# A minibinder at the surface of Hcp

The target is Hcp, the type VI secretion system tube protein, from Acetobacteraceae: MAIFLKYGALNGETTQLSHKQWIEVSSFQWGVGRGVSSGVGGASKRESTAPHVSEIVLTKTFDISSPLLLKESLGGKAVQVKIELTQTDNSGKHVAYQKYVLEDVLISGYSMSSGGARPSESISLNFNKIDSEYLNIDDKFASKTTGHVVFDIALSKLT

The starting binder has 77 residues: HSSFDDLSPAQLAEGMRIARRMLEVLLEEDGEDPEEVWARLQANAKNPNDLLYKLLKYLVEKIKKEEEEEEEEEENQ

Folding the sequences together gives this model.
């Protein structure tokens, strides 16, 4: 499994055919939550807050994209970002099984940890809209969308 | 404003710290002294924002050069 990132027009080092010059990342973390409280001090009803969407957190190993992403974190304009989770078919081609498209993305955090020969980097992405698509990949490696969720943070709306 | 001239002092300091760490990683892998490169960049910079710009430019160019040398060595073997 490989995770690829297309951050606006920035080029990474990936040579894989369907993701040429994308940035390879090591991990992806994203979640959606809603505060749900238990009643206290009496027989109060369960309460919930409006849903919220966490920022996406990525990790990657230092490569040519690292100074470019640092530059973006220091004052870059909002851009579109794509993230694809892939599996390899029998010929070595990466086929996406989950796709994310993020709108109005800014890097809200960039950190670098020491340790080992190559440092690990953590990147937090703030965004106004996320389009999440899950694809089922059949035995012939044809992909077919089986789930599609769009969340617009400005409207706090799930579609 | 996407230029380094618009950075707050805190953003500039944090960016410089991270970029300096990137320089150390690259040069120590090659057995080079980061202080020599840092001193040269600092001497040629007009101000701290320009130093950060030059440092990031150096890092990108250094990585590209190393990739080109690796490709040439593989072709010649």
């Amino acid at each position: 499994m490989a995770i690829f990132l297309k951050y606006g027009a920035l080029n990474g080092e990936t040579t894989q055919l369907s993701h040429k010059q994308w940035i390879e990342v090591s991990s992806f973390q994203w979640g959606v939550g809603r505060g749900v409280s238990s009643g206290v001090g009496g027989a109060s009803k369960r309460e919930s807050t409006a849903p919220h969407v966490s920022e996406i957190v990525l990790t990657k190993t230092f490569d040519i994209s690292s100074p470019l992403l640092l530059k973006e974190s220091l004052g870059g304009k909002a851009v579109q970002v794509k993230i694809e989770l892939t599996q390899t078919d029998n010929s070595g081609k990466h086929v996406a099984y989950q796709k994310y498209v993020l709108e109005d993305v800014l890097i809200s955090g960039y950190s670098m940890s020491s340790g080992g020969a190559r440092p690990s980097e953590s990147i937090s992405l703030n965004f106004n809209k996320i389009d999440s698509e899950y694809l089922n990949i059949d035995d012939k490696f044809a992909s077919k969308t089986t789930g599609h969720v769009v969340f617009d943070i400005a409207l706090s709306k799930l579609t | 404003h996407s230029s380094f001239d618009d950075l707050s002092p805190a953003q500039l300091a944090e960016g410089m710290r991270i970029a300096r760490r990137m320089l150390e990683v690259l040069l120590e892998e090659d057995g080079e002294d980061p202080e020599e490169v840092w001193a040269r960049l600092q001497a040629n910079a007009k101000n701290p924002n320009d130093l950060l710009y030059k440092l990031l430019k150096y890092l990108v160019e250094k990585i590209k050069k190393e990739e080109e040398e690796e490709e040439e060595e593989e072709e010649n073997q």

The site on the target includes a helical stretch from Ser66 to Leu74, a strand carrying Tyr110 and Met112, and loops bearing Glu13, Phe62, Ile64, Arg118 and Pro119. The binder meets it with helices 1 and 3 and an N-terminal loop.

Structures and outcomes here are computed rather than measured, with each change judged by how a predicted interface responds. Every variant is made from, and compared with, the best design so far, called the reference. Swaps always name binder residues.

## Helix 1 and its neighbours

Might the p.Ile18Asp/p.Ala19Ser/p.Arg21Lys variant be expected to bind more poorly? Yes, poorer binding is expected. Binder Ile18 rests against target Leu70 and Tyr110, whereas aspartate keeps only Leu70. Ser19 still grazes that leucine, and Lys21 adds a hydrogen bond to the backbone of target Met112. A charge on this hydrophobic patch is the likeliest cost, though it is not tested alone.

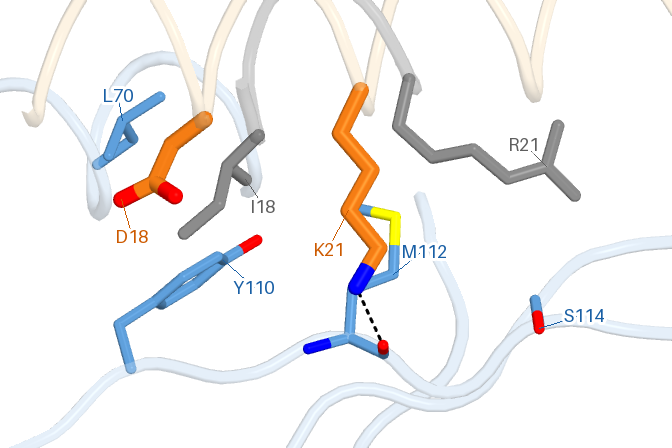
Swaps p.Ile18Asp/p.Arg21Lys beside target Leu70, Tyr110 and Met112, with old side chains gray, new ones orange and target residues blue. Each close-up shows one of several predicted models, with close polar atoms joined by dashes; the text counts only contacts that most of the models share.

In which direction does affinity move with p.Gly15Ala/p.Glu67Gln? Nowhere; in the prediction it stays about level. The new methyl group at binder position 15 settles against target Leu74, and Gln67 removes a negative charge near target Glu13. Both look sensible, yet the reference stands.

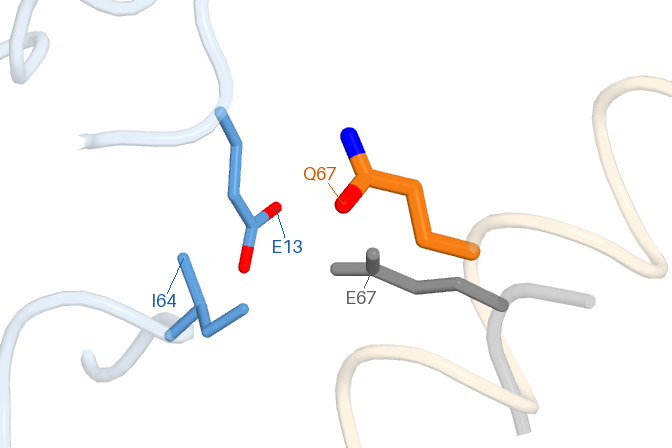
The p.Glu67Gln swap near target Glu13 and Ile64.

Is p.Arg21Asp/p.Met22Ser harmful or helpful? Very harmful, according to the model, which cannot place the binder reliably. In the reference, binder Arg21 lies on target Met112, while Met22 reaches target Phe62, Ser66, Pro67, Leu70, Tyr110 and Met112. Two short polar side chains would probably leave this largely hydrophobic hollow unfilled.

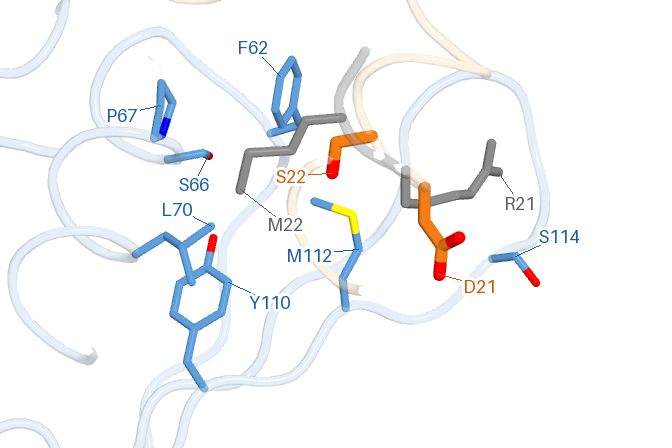
Swaps p.Arg21Asp/p.Met22Ser, laid onto the reference pose, near target Phe62, Leu70, Tyr110 and Met112.

Does p.Ile18Leu/p.Met22Val/p.Ile63Val bring a gain in affinity? No, predicted affinity falls, and the docking becomes uncertain. All three positions stay hydrophobic, but valine is shorter than either residue it replaces. It may fall short of target Phe62 and Pro67, which binder Met22 and Ile63 both touch.

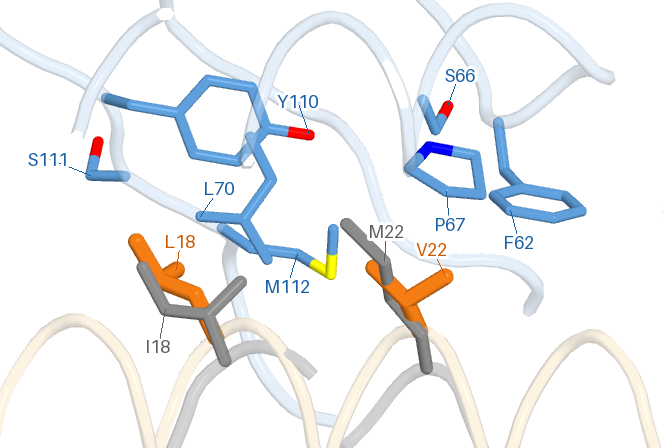
Swaps p.Ile18Leu/p.Met22Val beside target Phe62, Leu70, Tyr110 and Met112.

Should p.Phe4Tyr/p.Met22Leu/p.Lys64His be expected to bind more poorly? Yes, weaker binding is predicted, with no dependable placement. Binder Phe4 normally covers target Lys71 and Leu74, and binder Lys64 leans on target Ile64. Branched leucine may fit the hollow less well than flexible methionine, but either accompanying swap could be responsible.

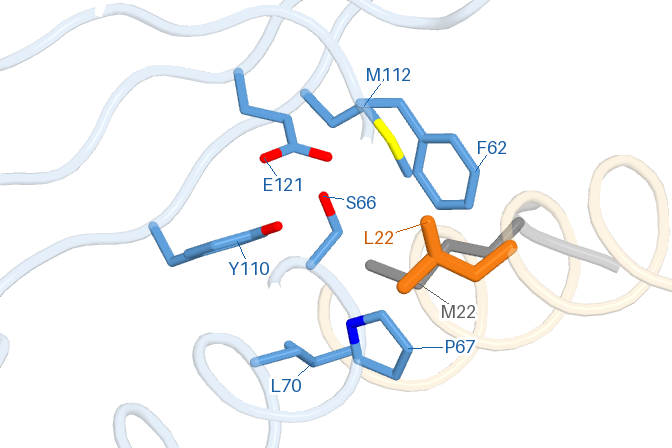
The p.Met22Leu swap among target Phe62, Pro67, Leu70, Tyr110 and Met112.

Which way does affinity go with p.Met22Leu/p.Leu26Met/p.Val60Trp? Steeply downward in the prediction, and the binding geometry is unresolved. Besides replacing Met22, this variant alters binder Leu26, a neighbour of target Phe62, and puts tryptophan where Val60 meets target Pro67 and Leu68. Crowding by that large ring is a plausible extra burden.

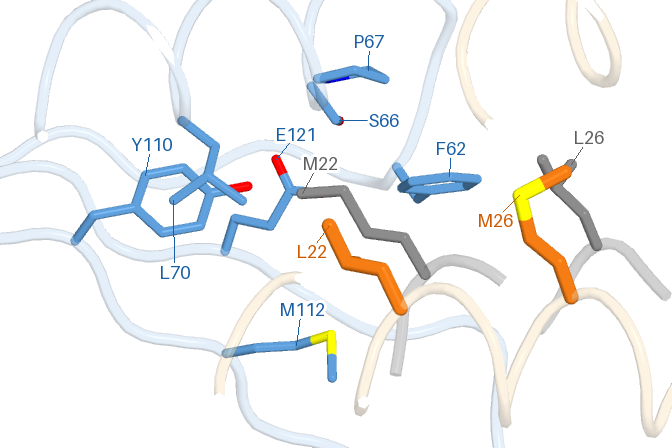
Swaps p.Met22Leu/p.Leu26Met near target Phe62, Pro67, Tyr110 and Met112.

## The ends of the helix 1 contact face

Does p.Gln11Leu/p.Glu29Asp harm or help? Neither, apparently; modelled binding is similar. Binder Leu11 only brushes target Leu74, as glutamine does. The shorter Asp29 loses the salt bridge to target Arg118, suggesting that this bridge is dispensable here.

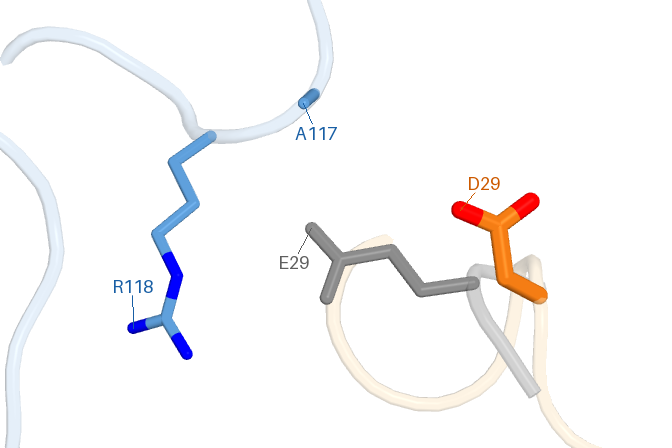
The p.Glu29Asp swap near target Ala117 and Arg118.

Is p.Gln11Arg/p.Asn49Tyr an affinity-raising pair? Yes, predicted affinity improves, and this variant becomes the reference. Where glutamine merely skims target Leu74, the longer Arg11 donates a hydrogen bond to the backbone of target Ser73. Binder position 49 makes no lasting contact before or after, so arginine is the more evident explanation, although tyrosine could act through the binder's fold.

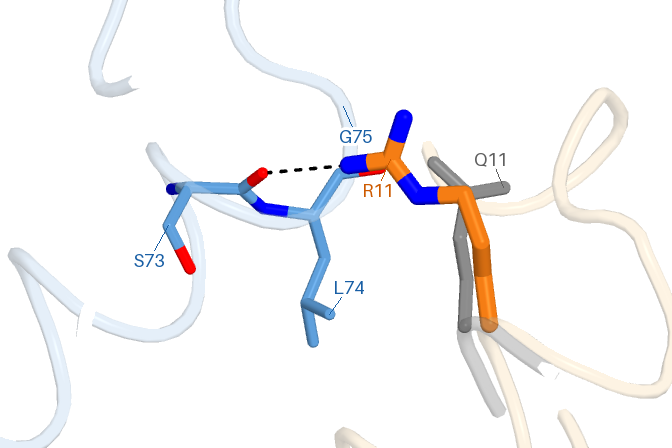
The p.Gln11Arg swap beside target Ser73, Leu74 and Gly75.

Might p.Glu29Ile/p.Leu59Gln bind more poorly? Yes, that is the prediction. Binder Ile29 gives up the salt bridge and only grazes target Ala117 and Arg118. Gln59 still meets target Pro67, but brings a polar amide to a nonpolar ring. Since Asp29 loses the bridge without evident cost, the missing negative charge or the swap at 59 may matter more.

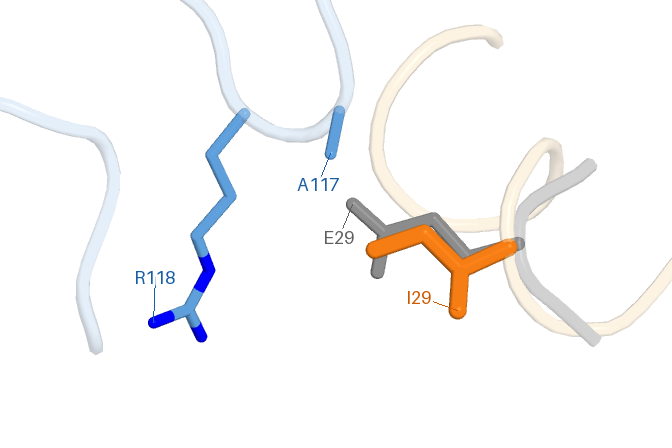
The p.Glu29Ile swap near target Ala117 and Arg118.

## Helix 3 and the N-terminal loop

Where does affinity go with p.Ser3Glu/p.Ile63Leu? Upward, the model predicts, and both swaps enter the reference. Serine hardly reaches target Lys71, but Glu3 lies against it and forms a salt bridge. Binder Leu63 keeps target Phe62, Ile64 and Pro67 and adds target Asp63, while binder Glu66 now pairs with target Arg118. Charge pairing and a closer fit could both contribute.

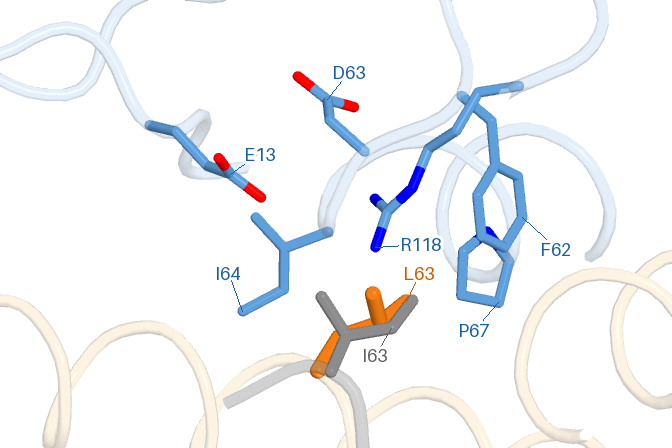
The p.Ile63Leu swap among target Phe62, Asp63, Ile64, Pro67 and Arg118.

Is p.Glu3Ser/p.Ala19Gln/p.Glu67Asp harmful or helpful? Severely harmful in the model, which finds no trustworthy arrangement. Serine cannot keep the salt bridge to target Lys71, but earlier references dock with Ser3, so that seems an incomplete explanation. Gln19 adds bulk beside target Leu70, and Asp67 keeps a negative charge near target Glu13. The old contacts cannot apportion the loss.

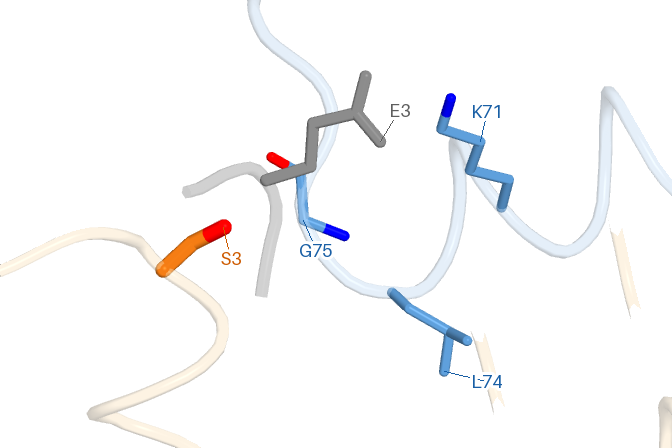
The p.Glu3Ser swap, laid onto the reference pose, near target Lys71, Leu74 and Gly75.

Does p.Gly15Ala/p.Val60Ala/p.Glu67Phe gain affinity? Yes, a gain is predicted, and the reference takes all three. Binder Ala15 sits on target Leu74, Ala60 releases target Pro67 but keeps Leu68, and Phe67 lies against target Glu13 and Ile64, which glutamate scarcely reaches. Binder Val25 gains target Phe62 and Leu56 gains target Leu70, while Glu3 loses its packing contact and Glu66 its salt bridge. Ala15 with Gln67 makes little difference earlier, which points toward the aromatic ring or the smaller residue at 60.

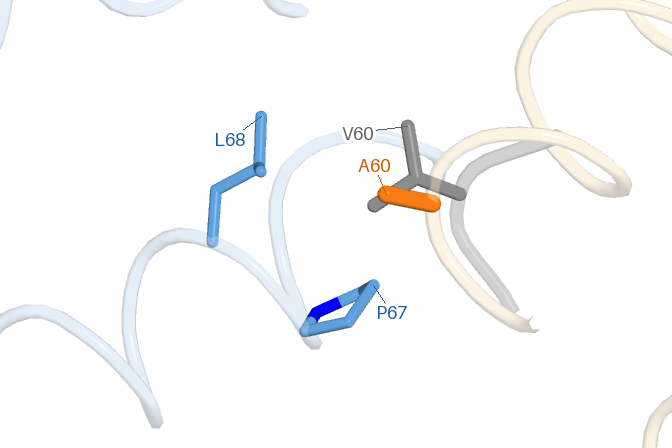
The p.Val60Ala swap beside target Pro67 and Leu68.

## Around target Phe62 and Pro67

Would p.Arg21Gln/p.Met22Ala/p.Leu63Pro be expected to bind more poorly? Yes, much more poorly, and the model offers no credible docking. Alanine removes most of the side chain filling the hollow, and Gln21 shortens the residue lying on target Met112. Proline probably distorts helix 3 just where binder Leu63 meets target Phe62, Ile64 and Pro67.

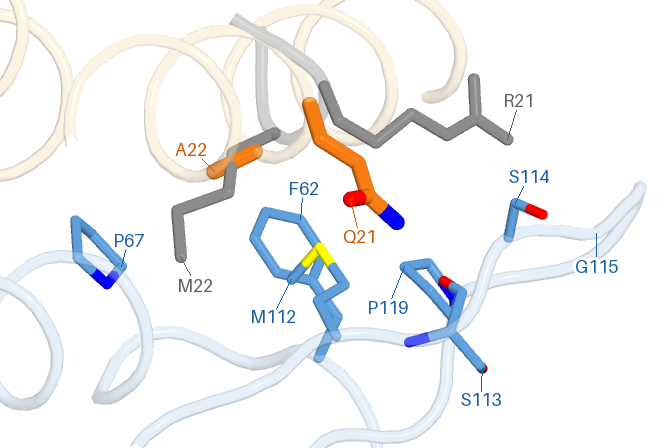
Swaps p.Arg21Gln/p.Met22Ala, laid onto the reference pose, near target Phe62, Pro67, Met112 and Gly115.

In which direction does p.Ile18Leu/p.Leu26Val/p.Leu63Tyr move affinity? Sharply downward, by prediction. Binder Leu18 keeps the same partners as isoleucine, and Val26 picks up target Phe62. Tyr63, however, loses Phe62, and binder Arg11 loses its bond to target Ser73. The larger ring may shift the binder, though the contacts do not fully explain so large a drop.

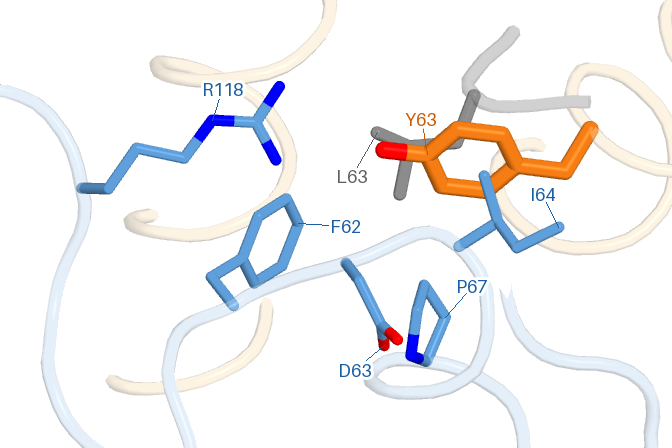
The p.Leu63Tyr swap near target Phe62, Ile64 and Pro67.

Is p.Met22Tyr/p.Ala60Leu a harm or a help? Neither, apparently; predicted binding is about equal, and the reference is kept. Binder Tyr22 gives up target Pro67 and Leu70 but reaches Pro119 and hydrogen-bonds to target Tyr110 and Glu121. Binder Leu60 regains Pro67, and several neighbouring contacts rearrange. The hollow thus seems to accept another long side chain, with polar bonds perhaps offsetting lost packing.

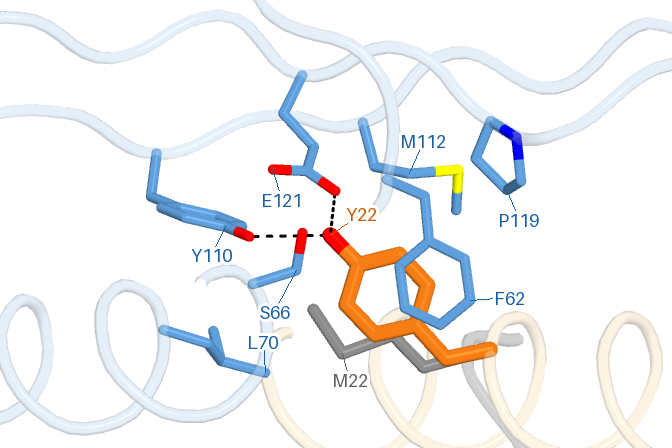
The p.Met22Tyr swap among target Phe62, Tyr110, Met112, Pro119 and Glu121.

## The target helix and its flanks

Does p.Leu7Phe/p.Glu29Met raise affinity? No, modelled affinity declines. Binder Phe7 stays on target Leu74, now joined by Leu52, but Met29 has no lasting hold on target Arg118. Both uncharged replacements at 29 occur in poorer variants, whereas aspartate is tolerated. A nearby negative charge may therefore count, although each result includes a second swap.

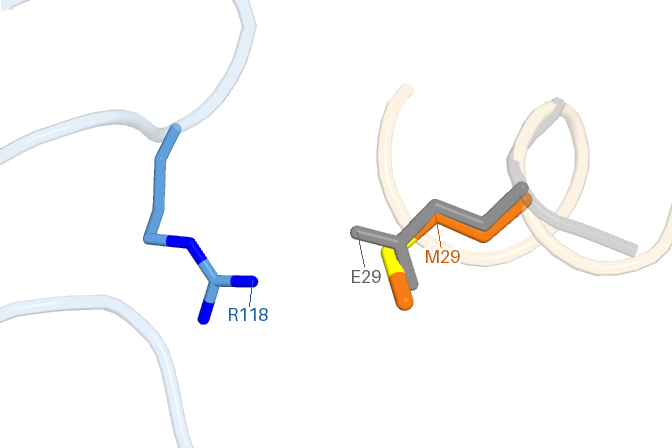
The p.Glu29Met swap near target Arg118.

Might p.Leu56Phe/p.Phe67Lys be expected to bind more poorly? Yes, far poorer binding is expected, and the binder's position becomes doubtful. Binder Leu56 fits against target Pro67, Leu70 and Lys71, where a rigid ring may be too bulky. Lys67 could in principle pair with target Glu13, but it removes the aromatic surface lying on target Ile64.

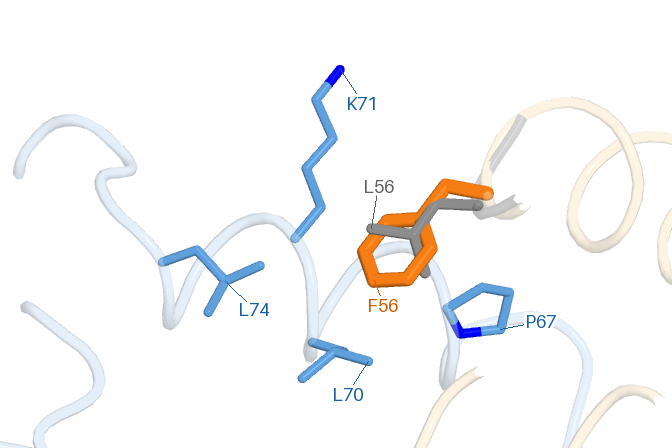
The p.Leu56Phe swap, laid onto the reference pose, near target Pro67, Leu70, Lys71 and Leu74.

Which way does affinity move with p.Leu56Trp/p.Leu63Ile? Downward, in the prediction. Binder Trp56 hydrogen-bonds to the backbone of target Pro67 but loses Leu70. Ile63 keeps leucine's partners and adds target Asp63, and binder Leu26 gains target Phe62. The extra contacts bring no net benefit, perhaps because an aromatic ring fits poorly at 56, or because leucine suits 63 better.

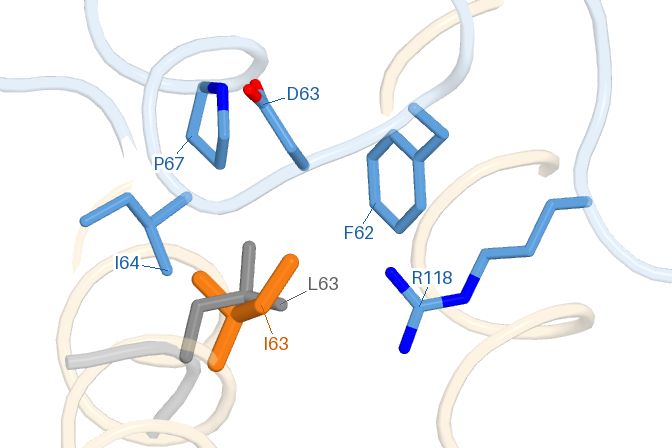
The p.Leu63Ile swap among target Phe62, Asp63, Ile64 and Pro67.

Is p.Glu14Arg/p.Glu71Gln/p.Glu75Ala harmful or helpful? Helpful, according to the model, and it becomes the reference. Binder Glu14 has no regular partner, whereas arginine reaches the backbone of target Tyr110 with a hydrogen bond. Gln71 still just brushes target Thr15, and position 75 remains without a steady contact. The new bond is the visible gain, but removing three negative charges from an acidic binder may also help.

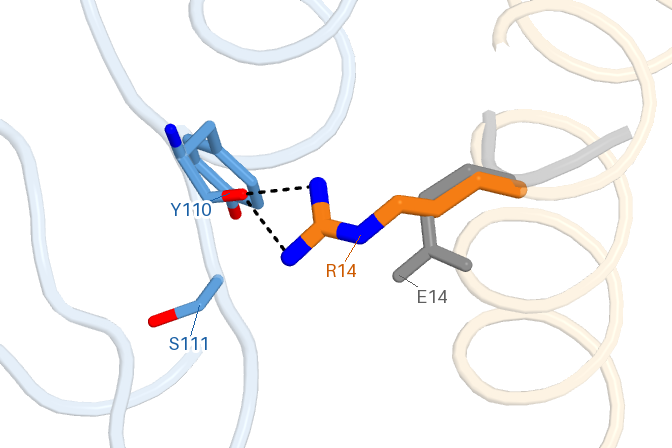
The p.Glu14Arg swap beside target Tyr110 and Ser111.

## The whole interface

That last variant is the best overall, with a confidently modelled interface and predicted binding far better than at the start. It carries p.Ser3Glu/p.Gln11Arg/p.Glu14Arg/p.Gly15Ala/p.Asn49Tyr/p.Val60Ala/p.Ile63Leu/p.Glu67Phe/p.Glu71Gln/p.Glu75Ala.

Its sequence is: HSEFDDLSPARLARAMRIARRMLEVLLEEDGEDPEEVWARLQANAKNPYDLLYKLLKYLAEKLKKEFEEEQEEEANQ

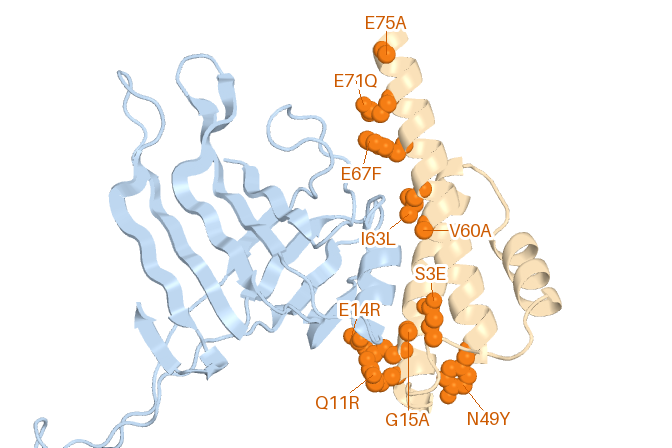
The final complex, with the target pale blue, the binder pale orange and side chains that differ from the start shown as orange spheres.

The predictions favor a closely fitted hydrophobic centre, though swaps are always tested in groups, so single-position preferences remain inferences. Binder position 22 suits a long side chain in the hollow bounded by target Phe62, Leu70, Tyr110 and Met112: methionine, or tyrosine when accompanied by Leu60. Around it, the favored design has Ile18 on target Leu70 and Tyr110, and leucines at 56, 59 and 63 around target Pro67. Binder Phe4, Leu7 and Ala15 cover target Leu74, Ala60 meets target Leu68, and Phe67 lies on target Glu13 and Ile64.

At the rim, the predictions favor arginines at binder positions 11 and 14, long enough to reach the backbone of target Ser73 and Tyr110, with Arg21 retained on target Met112. They also favor acidic residues at 3 and 29, facing target Lys71 and Arg118.

They argue against small or branched replacements at binder position 22, short polar groups on the hydrophobic patch, aromatic rings at 56 or 63, tryptophan at 60 and proline within helix 3.